Mutating a nanobody against a YlxR family protein

The target is a small YlxR family protein from Mycoplasmatota. The site spans loops, strands and a helix, and mixes charged side chains with hydrophobic patches. The binder is a 118-residue nanobody, numbered sequentially rather than by an antibody scheme. All structures and outcomes here are computed, and no affinity is measured.

Target sequence: MMKIENSITRKCVYTNQILPIDSLLRINKDKNNIIKVDWNLQLKGRGAYLIKDKNIILQALSKKIINKAFRMNVDKTIYNEIIKEVENYGW

Starting nanobody: QVQLVESGGGLVRPGGSLRLSCAASGSSLRIIIGGWYRQAPGKQRELVARITSDGSTDYADSVKGRFTISRDNAKNAVYLQMNSLKPEDTAVYYCNALIWIARVKWYWGQGTQVTVSS

Predicted structure:
């Protein structure tokens, strides 16, 4: 029987895979509905998680995954900012 | 269809070294997370090492400093370099990988025996 990891896990909102949190990218929505990428897991708010893989993240964003995750209409400028940030991460 | 093909196991004396290889067969696939687990007789399968697509690694405490996981994305392969082997490293070693092809799914290899014995 495979041993389950003892780390904190979350579900990727795009693929539904359950992974250790250090294998995931967190997108945060704070109390003022401000949406930002939470690279260091430091922001306070509601989190949505994606597998920390450039291509999976960009595909999920192209399908407006953040709208689904937070049940709101997220402006295109916010998506563009997040896409740029993901593209510039040191992959 | 994806298969994980493992190689490199065998019999080695204490203090010796082995290199395990795991290659994903198939076209247009991408390894997201690669890893090695092991299972000794009468024990639960345990994580040995894991490597993510950004190159981050994680090791079981019992193998830190002795084992090194690496990957070759061009060959769709994951490797485990095992140095300073001990009898307690005796186990069947399994490759485990999260792979994106049409969808994202976990795959397991068949296992390769590593025996460390005088």
């Amino acid at each position: 029987m495979m041993k389950i990891e003892n780390s904190i896990t979350r579900k990727c909102v795009y693929t539904n895979q359950i992974l250790p949190i250090d294998s995931l990218l967190r997108i945060n929505k704070d109390k003022n509905n401000i949406i930002k990428v939470d690279w260091n897991l430091q922001l306070k708010g509601r989190g949505a998680y994606l597998i920390k893989d450039k291509n999976i993240i960009l595909q999920a964003l192209s399908k407006k995954i953040i709208n689904k995750a937070f049940r709101m209409n997220v402006d295109k400028t916010i998506y563009n900012e997040i896409i740029k940030e993901v593209e510039n991460y040191g992959w | 269809q994806v298969q994980l093909v493992e190689s490199g196991g065998g019999l080695v004396r204490p203090g010796g070294s082995l290199r395990l290889s795991c290659a994903a067969s198939g076209s247009s696939l991408r390894i997201i997370i690669g890893g090695w687990y092991r299972q000794a007789p009468g024990k639960q399968r345990e994580l040995v090492a894991r490597i993510t697509s950004d190159g981050s690694t994680d090791y079981a405490d019992s193998v830190k400093g002795r084992f090194t996981i690496s990957r070759d994305n061009a060959k769709n392969a994951v490797y485990l370099q095992m140095n300073s082997l001990k009898p307690e490293d005796t186990a069947v070693y399994y490759c485990n990988a999260l792979i994106w092809i049409a969808r994202v799914k976990w795959y397991w290899g068949q296992g390769t025996q590593v025996t460390v014995s005088s």

At the start, the nanobody's CDR1 lies against target Leu19, Asp53 and Ile56, and CDR2 meets target Asp22, Lys52 and Asp53. CDR3 covers target Thr15, Gln17 and Leu19, along with the helix bearing Asn55, Ile56 and Gln59. Each mutant is built on the running best and compared with it. Mutated positions always belong to the nanobody.

The first mutant changes threonine 52 to leucine in CDR2, where the threonine only grazes target Ser23. The mutation is predicted to weaken binding. The mutant cannot be placed reliably on the target, so there are no contacts to explain the loss, and the starting design stays.

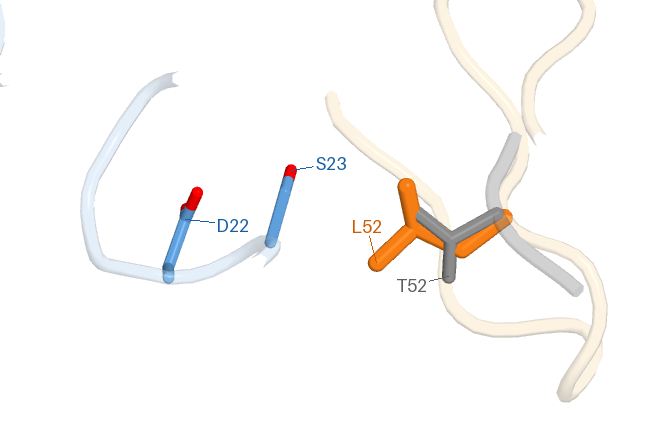
Threonine 52 to leucine, overlaid on the earlier pose near target Asp22 and Ser23, with the old side chain gray, the new one orange and target residues blue. Throughout, dashed lines are the polar contacts of just the one model drawn; the text follows the consensus of the predictions, so the two can differ.

Next comes arginine 50 to histidine, at a CDR2 position that forms a salt bridge with target Asp22. Predicted affinity decreases, and the pose becomes uncertain. Histidine is shorter and mostly neutral, so it probably cannot maintain the bridge.

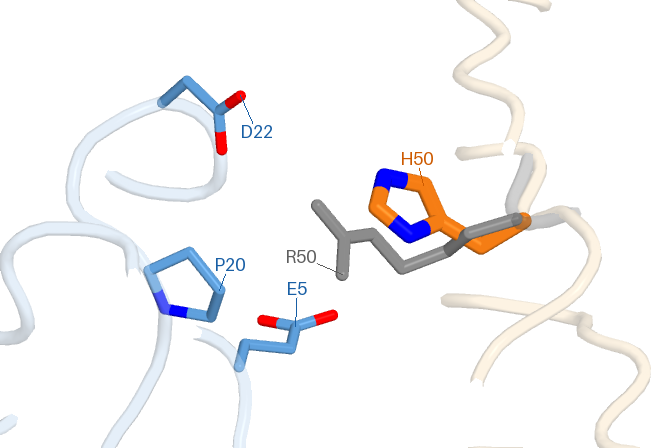
Arginine 50 to histidine, overlaid on the earlier pose near target Glu5, Pro20 and Asp22.

Aspartate 58 to asparagine alters a CDR2 residue with no consistent target contact. This mutant comes out ahead in the prediction and becomes the running best. Asn58 hydrogen bonds to target Asp22, plausibly because an amide can donate to a carboxylate that the old aspartate would repel. Nearby, nanobody Thr52 settles against target Ser23 and nanobody Asp54 against target Lys52 and Tyr89, while nanobody Val104 loses touch with target Thr15.

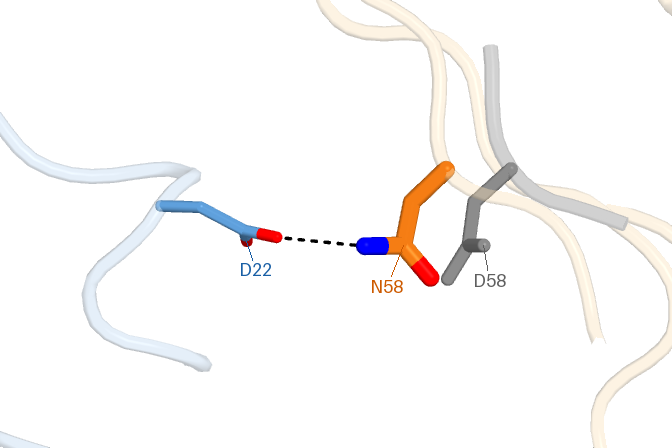
Aspartate 58 to asparagine, with target Asp22.

In CDR1, isoleucine 32 to aspartate replaces a side chain that rests on target Asp53 and Ile56. The result is a large predicted loss, with no dependable pose. The likely cost is twofold: a hydrophobic contact disappears, and a negative charge arrives beside an acidic target residue.

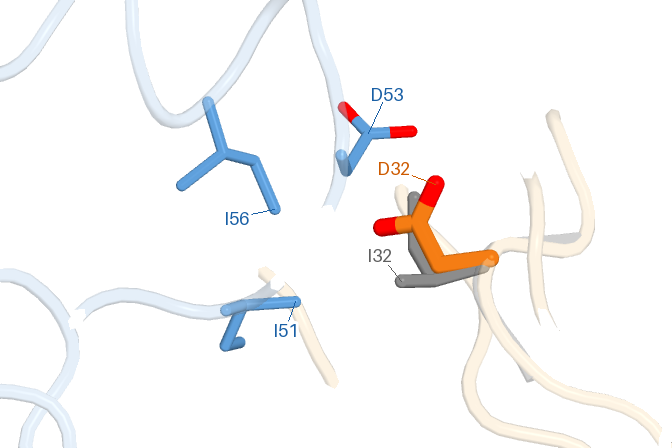
Isoleucine 32 to aspartate, overlaid on the earlier pose near target Ile51, Asp53 and Ile56.

A double mutant combines arginine 50 to phenylalanine with valine 104 to histidine. In the running best, Arg50 forms salt bridges with target Glu5 and Asp22 and lies against Pro20. Val104, in CDR3, touches target Gln17 and makes a backbone hydrogen bond to it. The pair is expected to reduce affinity sharply, and the model finds no convincing placement. Losing the arginine's charge is a plausible cause, but the two effects cannot be separated.

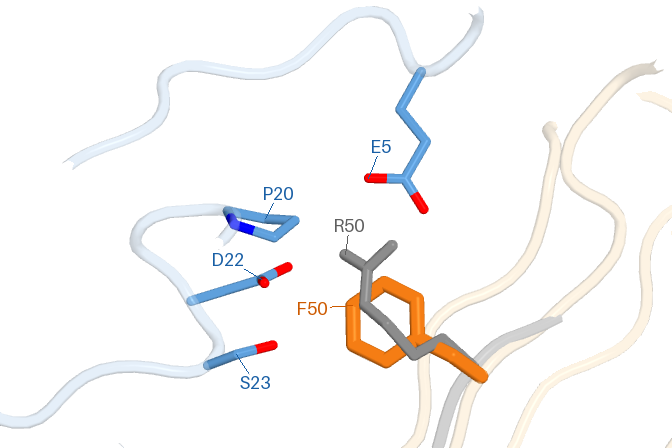
Arginine 50 to phenylalanine, overlaid on the earlier pose near target Glu5, Pro20, Asp22 and Ser23.

Arginine 50 to lysine keeps a positive charge at the position facing target Glu5, Pro20 and Asp22. It falls behind in the prediction, again without a trustworthy pose. Charge alone seems insufficient, and arginine's longer reach and broad guanidinium group may be what lets it engage the acids.

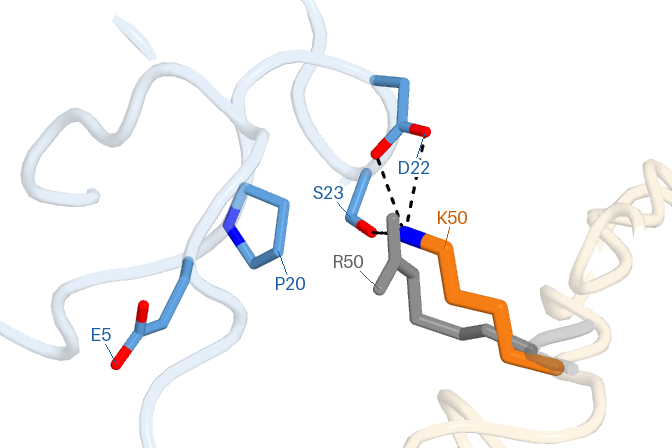
Arginine 50 to lysine, with target Glu5, Pro20, Asp22 and Ser23.

Serine 53 to glycine removes a CDR2 hydroxyl that hydrogen bonds to target Asp53. Binding is predicted to weaken, and the complex is poorly defined. Glycine has no side chain to make that bond and may also loosen the loop.

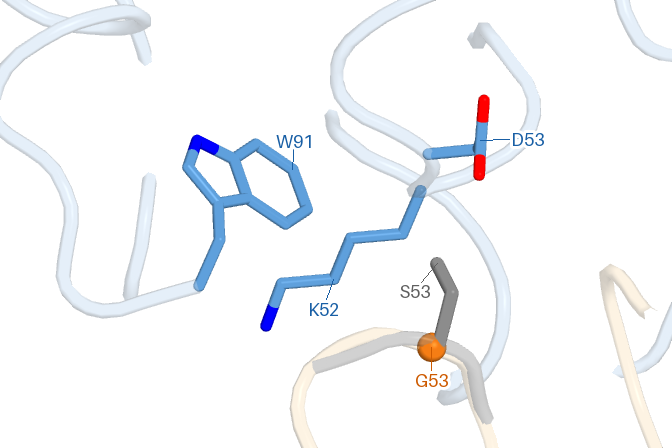
Serine 53 to glycine, overlaid on the earlier pose near target Lys52, Asp53 and Trp91.

Valine 104 to proline changes the CDR3 residue that touches target Gln17 and bonds to it through the backbone. Predicted affinity is essentially unchanged, and the running best keeps its valine. Pro104 preserves both interactions and adds contact with target Thr15, while nanobody Trp100 parts from target Asn55. A compact ring appears to serve about as well as valine here.

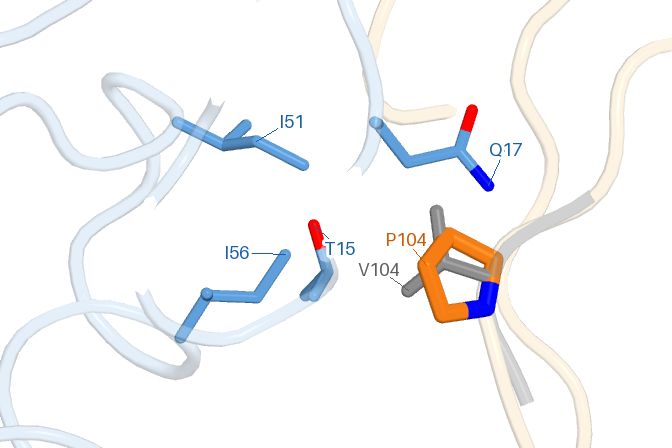
Valine 104 to proline, with target Thr15, Gln17, Ile51 and Ile56.

Further along CDR3, tryptophan 106 to histidine replaces a ring that hydrogen bonds to target Gln17 and covers Leu19. This is a predicted loss. His106 only brushes those residues, and nanobody Trp100 slips off target Asn55 and Gln59. The smaller ring seems to give up tryptophan's contacts without finding replacements.

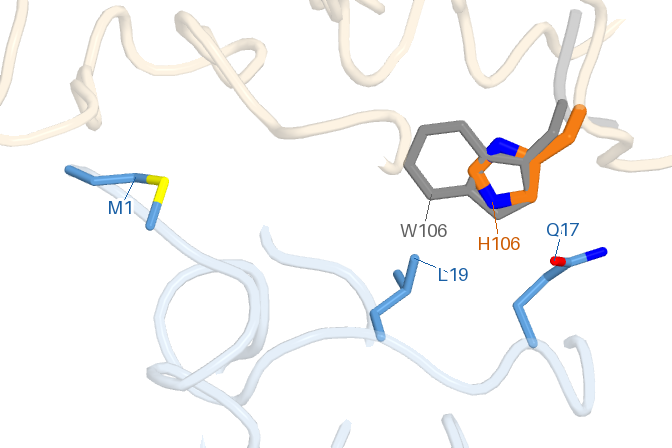
Tryptophan 106 to histidine, with target Met1, Gln17 and Leu19.

Threonine 52 to leucine returns, now in a design that carries Asn58 and in which the threonine sits against target Ser23. This time it is predicted to strengthen binding, and the mutant becomes the running best. Leu52 keeps the Ser23 contact and also reaches target Lys52. Elsewhere, nanobody Arg30 loses its salt bridge with target Asp53, and nanobody Asp54 and Val104 pack less closely with target Lys52 and Gln17, respectively. Because the same mutation gives a predicted loss in the starting design, its value appears to depend on Asn58, which may seat CDR2 so that a larger side chain fits.

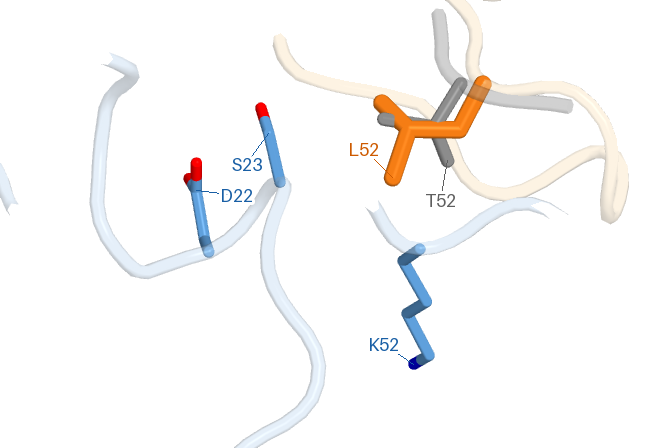
Threonine 52 to leucine, with target Asp22, Ser23 and Lys52.

Aspartate 54 to asparagine neutralizes a CDR2 residue that forms a salt bridge with target Lys52, hydrogen bonds to Tyr89 and nestles against Tyr89 and Trp91. Predicted affinity decreases steeply. Asn54 retains only the Trp91 contact, although nanobody Arg30 regains target Asp53 and nanobody Leu98 meets target Gln17. The two side chains are nearly the same shape, which points to the negative charge as the important feature.

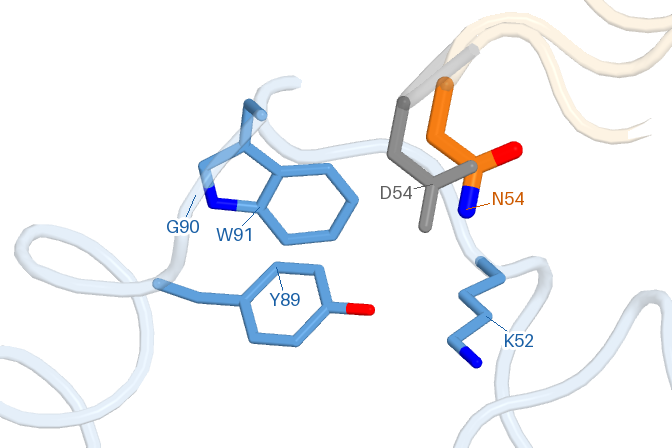
Aspartate 54 to asparagine, with target Lys52, Tyr89, Gly90 and Trp91.

Valine 104 to leucine lengthens a side chain that now touches target Thr15, with its backbone bonded to Gln17. The mutant comes out behind in the prediction. Leu104 contacts target Thr15 and Ile56, but the backbone bond is gone. Nanobody Trp100 also leaves target Asn55 and Gln59, while the nanobody's Arg30 bridge returns. The extra length may push CDR3 out of the position that valine and proline both allow.

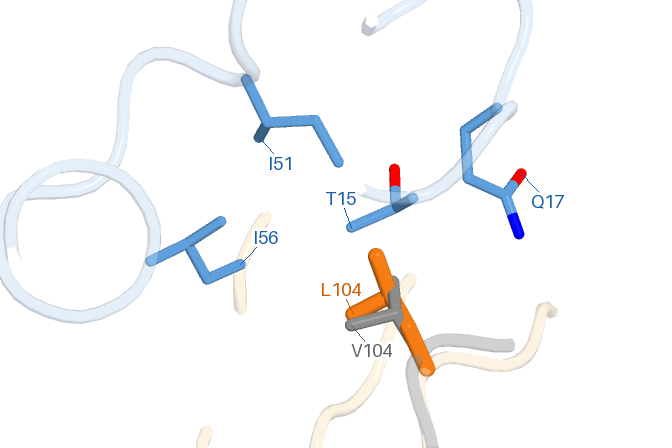
Valine 104 to leucine, with target Thr15, Gln17, Ile51 and Ile56.

The next mutant pairs leucine 52 to arginine with tryptophan 100 to phenylalanine. Leu52 touches target Ser23 and Lys52, and Trp100, in CDR3, lies along target Asn55, Ile56 and Gln59. The prediction is about even, so neither mutation is kept. Arg52 stays against Ser23 and forms a salt bridge with target Asp22, while nanobody Arg50 loses both Asp22 and Pro20. Phe100 makes no lasting contact, but nanobody Arg30 and Ser53 gain contacts with target Asp53, as does nanobody Val104 with target Gln17. One arginine seems to take over from the other, and gains and losses may cancel.

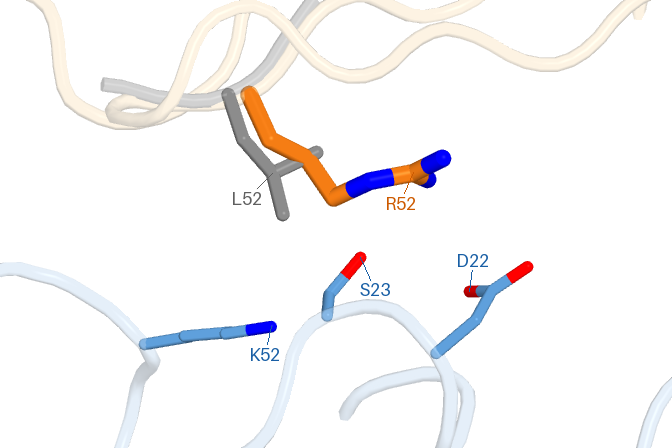
Leucine 52 to arginine, with target Asp22, Ser23 and Lys52.

Arginine 50 to leucine puts a hydrophobic side chain in place of the one that touches target Pro20 and pairs with Asp22. Binding is predicted to weaken greatly, and no reliable pose emerges. Leucine might suit the proline, but it offers nothing to the neighboring acid.

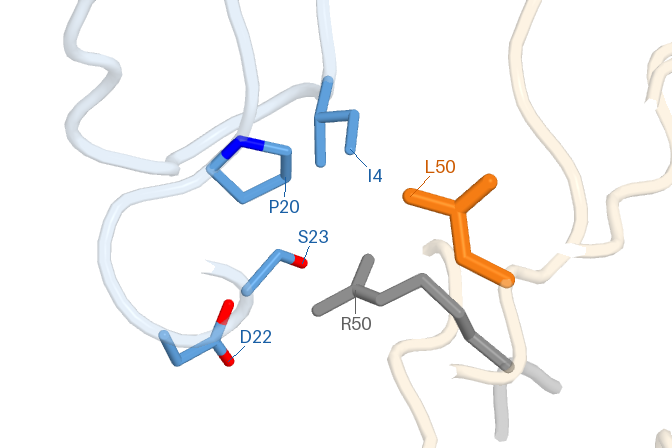
Arginine 50 to leucine, with target Ile4, Pro20, Asp22 and Ser23.

Isoleucine 33 to leucine is then combined with arginine 50 to aspartate. Ile33, in CDR1, rests on target Leu19, and Arg50 meets target Pro20 and Asp22. A large predicted loss follows, with the placement unresolved. An aspartate facing target Asp22 probably turns attraction into repulsion, though the share due to Leu33 is unknown.

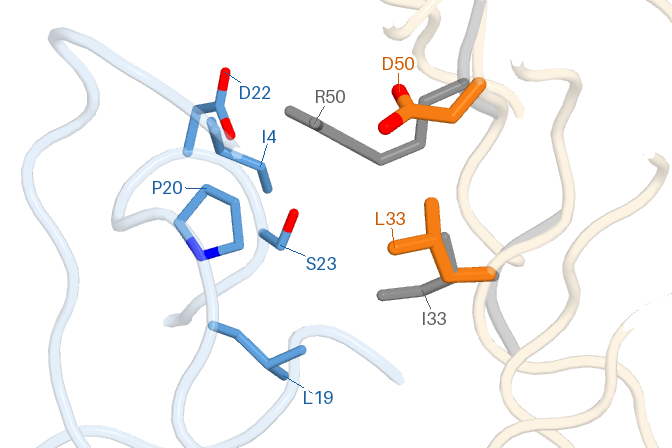
Arginine 50 to aspartate and isoleucine 33 to leucine, overlaid on the earlier pose near target Ile4, Leu19, Pro20, Asp22 and Ser23.

Aspartate 54 to phenylalanine brings an aromatic ring to the position that engages target Lys52, Tyr89 and Trp91. It is expected to reduce affinity. Phe54 leans on Lys52 and Trp91 but makes neither the salt bridge nor the hydrogen bond. Nanobody Arg30 and Leu98 again pick up target Asp53 and Gln17. The loss is smaller than with asparagine, perhaps because the ring's packing partly compensates.

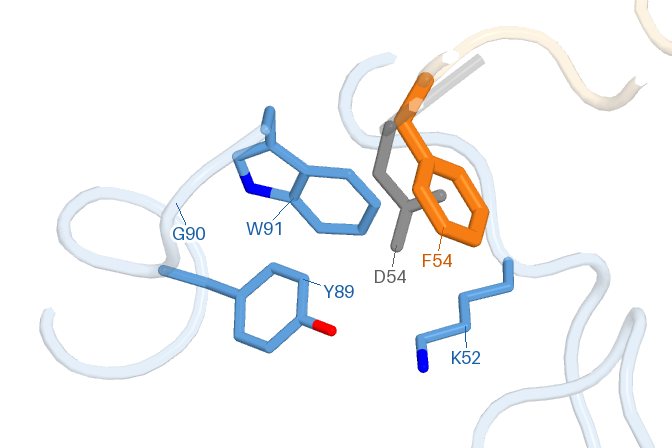
Aspartate 54 to phenylalanine, with target Lys52, Tyr89, Gly90 and Trp91.

Another double mutant joins aspartate 54 to serine with valine 104 to proline. The aspartate engages target Lys52, Tyr89 and Trp91, and the valine meets target Thr15 and Gln17. Together they come out far behind in the prediction. Ser54 touches only Trp91, whereas Pro104 contacts Thr15 and Gln17 and keeps the backbone bond. Nanobody Trp100 loses target Asn55 and Gln59, and the nanobody's Arg30 bridge reappears. Proline alone makes little difference in an earlier design, so serine is the likelier cause.

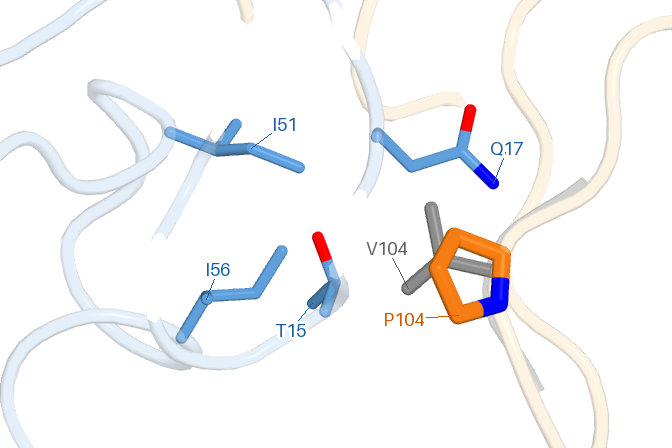
Valine 104 to proline, with target Thr15, Gln17, Ile51 and Ile56.

Within CDR3, alanine 102 to glycine is paired with tryptophan 106 to glutamate. Ala102 has no regular target contact, and Trp106 now touches only target Leu19. The pair is expected to enhance affinity and becomes the running best. Gly102 remains out of contact, while Glu106 lies against target Met1 and hydrogen bonds to the backbone of Met1 and Met2. Nanobody Ile33 gains target Met1, framework Arg45 gains target Ile4, and the nanobody's Arg30 bridge returns, while its Trp100 leaves target Asn55 and Gln59. The carboxylate may hold the target's N-terminus in place, but glycine could also help by relaxing the loop, and neither mutation is tested alone.

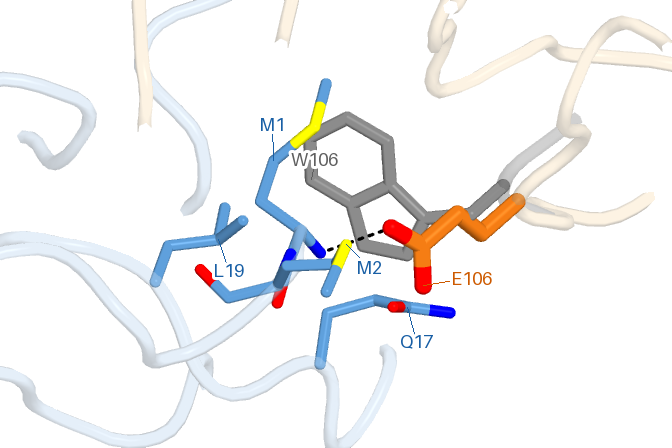
Tryptophan 106 to glutamate, with target Met1, Met2, Gln17 and Leu19.

Aspartate 54 to threonine places a small, branched hydroxyl side chain at the position bonded to target Lys52 and Tyr89 and touching Trp91. Predicted affinity decreases sharply. Thr54 touches Lys52 and Trp91 but makes neither polar bond. Farther away, nanobody Ile33 shifts from target Met1 to Met2, and framework Tyr37 loses target Ile4 and Glu5. Once more, a neutral residue seems unable to replace the carboxylate.

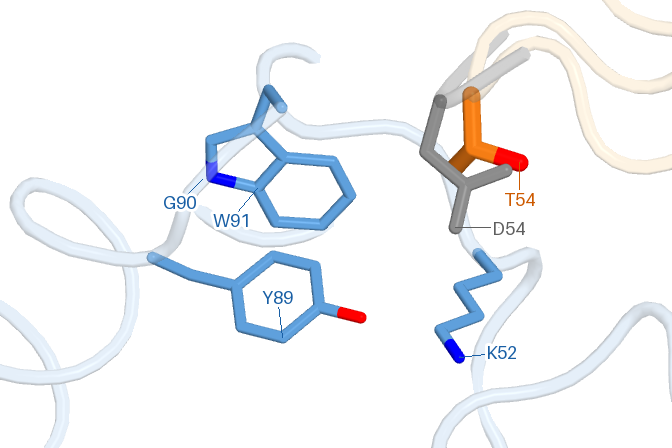
Aspartate 54 to threonine, with target Lys52, Tyr89, Gly90 and Trp91.

The best design overall carries threonine 52 to leucine, aspartate 58 to asparagine, alanine 102 to glycine and tryptophan 106 to glutamate. Its interface is modelled with confidence, and it is predicted to bind much more strongly than the starting nanobody.

Final nanobody: QVQLVESGGGLVRPGGSLRLSCAASGSSLRIIIGGWYRQAPGKQRELVARILSDGSTNYADSVKGRFTISRDNAKNAVYLQMNSLKPEDTAVYYCNALIWIGRVKEYWGQGTQVTVSS

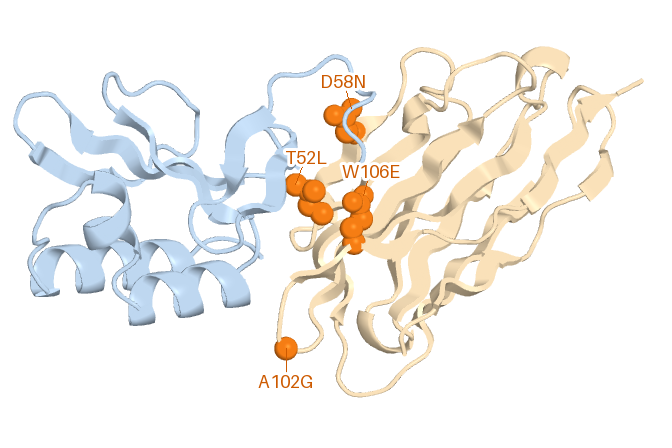
The whole final complex, with the target pale blue, the nanobody pale orange and the side chains that differ from the start as orange spheres.

Against this target, the predictions favor a CDR2 with closely matched charges and hydrogen bonds. Nanobody position 50 needs arginine, facing target Glu5 and Asp22, and even lysine falls short. Position 54 needs aspartate for target Lys52 and Tyr89, and every neutral replacement tried is disfavored. Serine at 53 supplies a hydroxyl for target Asp53, and asparagine at 58 supplies an amide for target Asp22. Leucine at 52 is favored once that asparagine is present.

Beyond CDR2, the predictions favor hydrophobic isoleucine at 32 against target Ile56, and a compact valine or proline at 104 that preserves the backbone bond to target Gln17. Glutamate at 106, together with glycine at 102, suits the target's N-terminus, although that contact could differ if the natural chain extends beyond the sequence shown. Nanobody Tyr37, Ile33 and Leu98 add packing around target Met1, Met2 and Leu19, while the contacts of nanobody Trp100 with the target helix appear dispensable. The main things to avoid are acidic side chains facing target Asp22 or Asp53, loss of the charge at 50 or 54, glycine at 53, leucine at 104 and histidine at 106.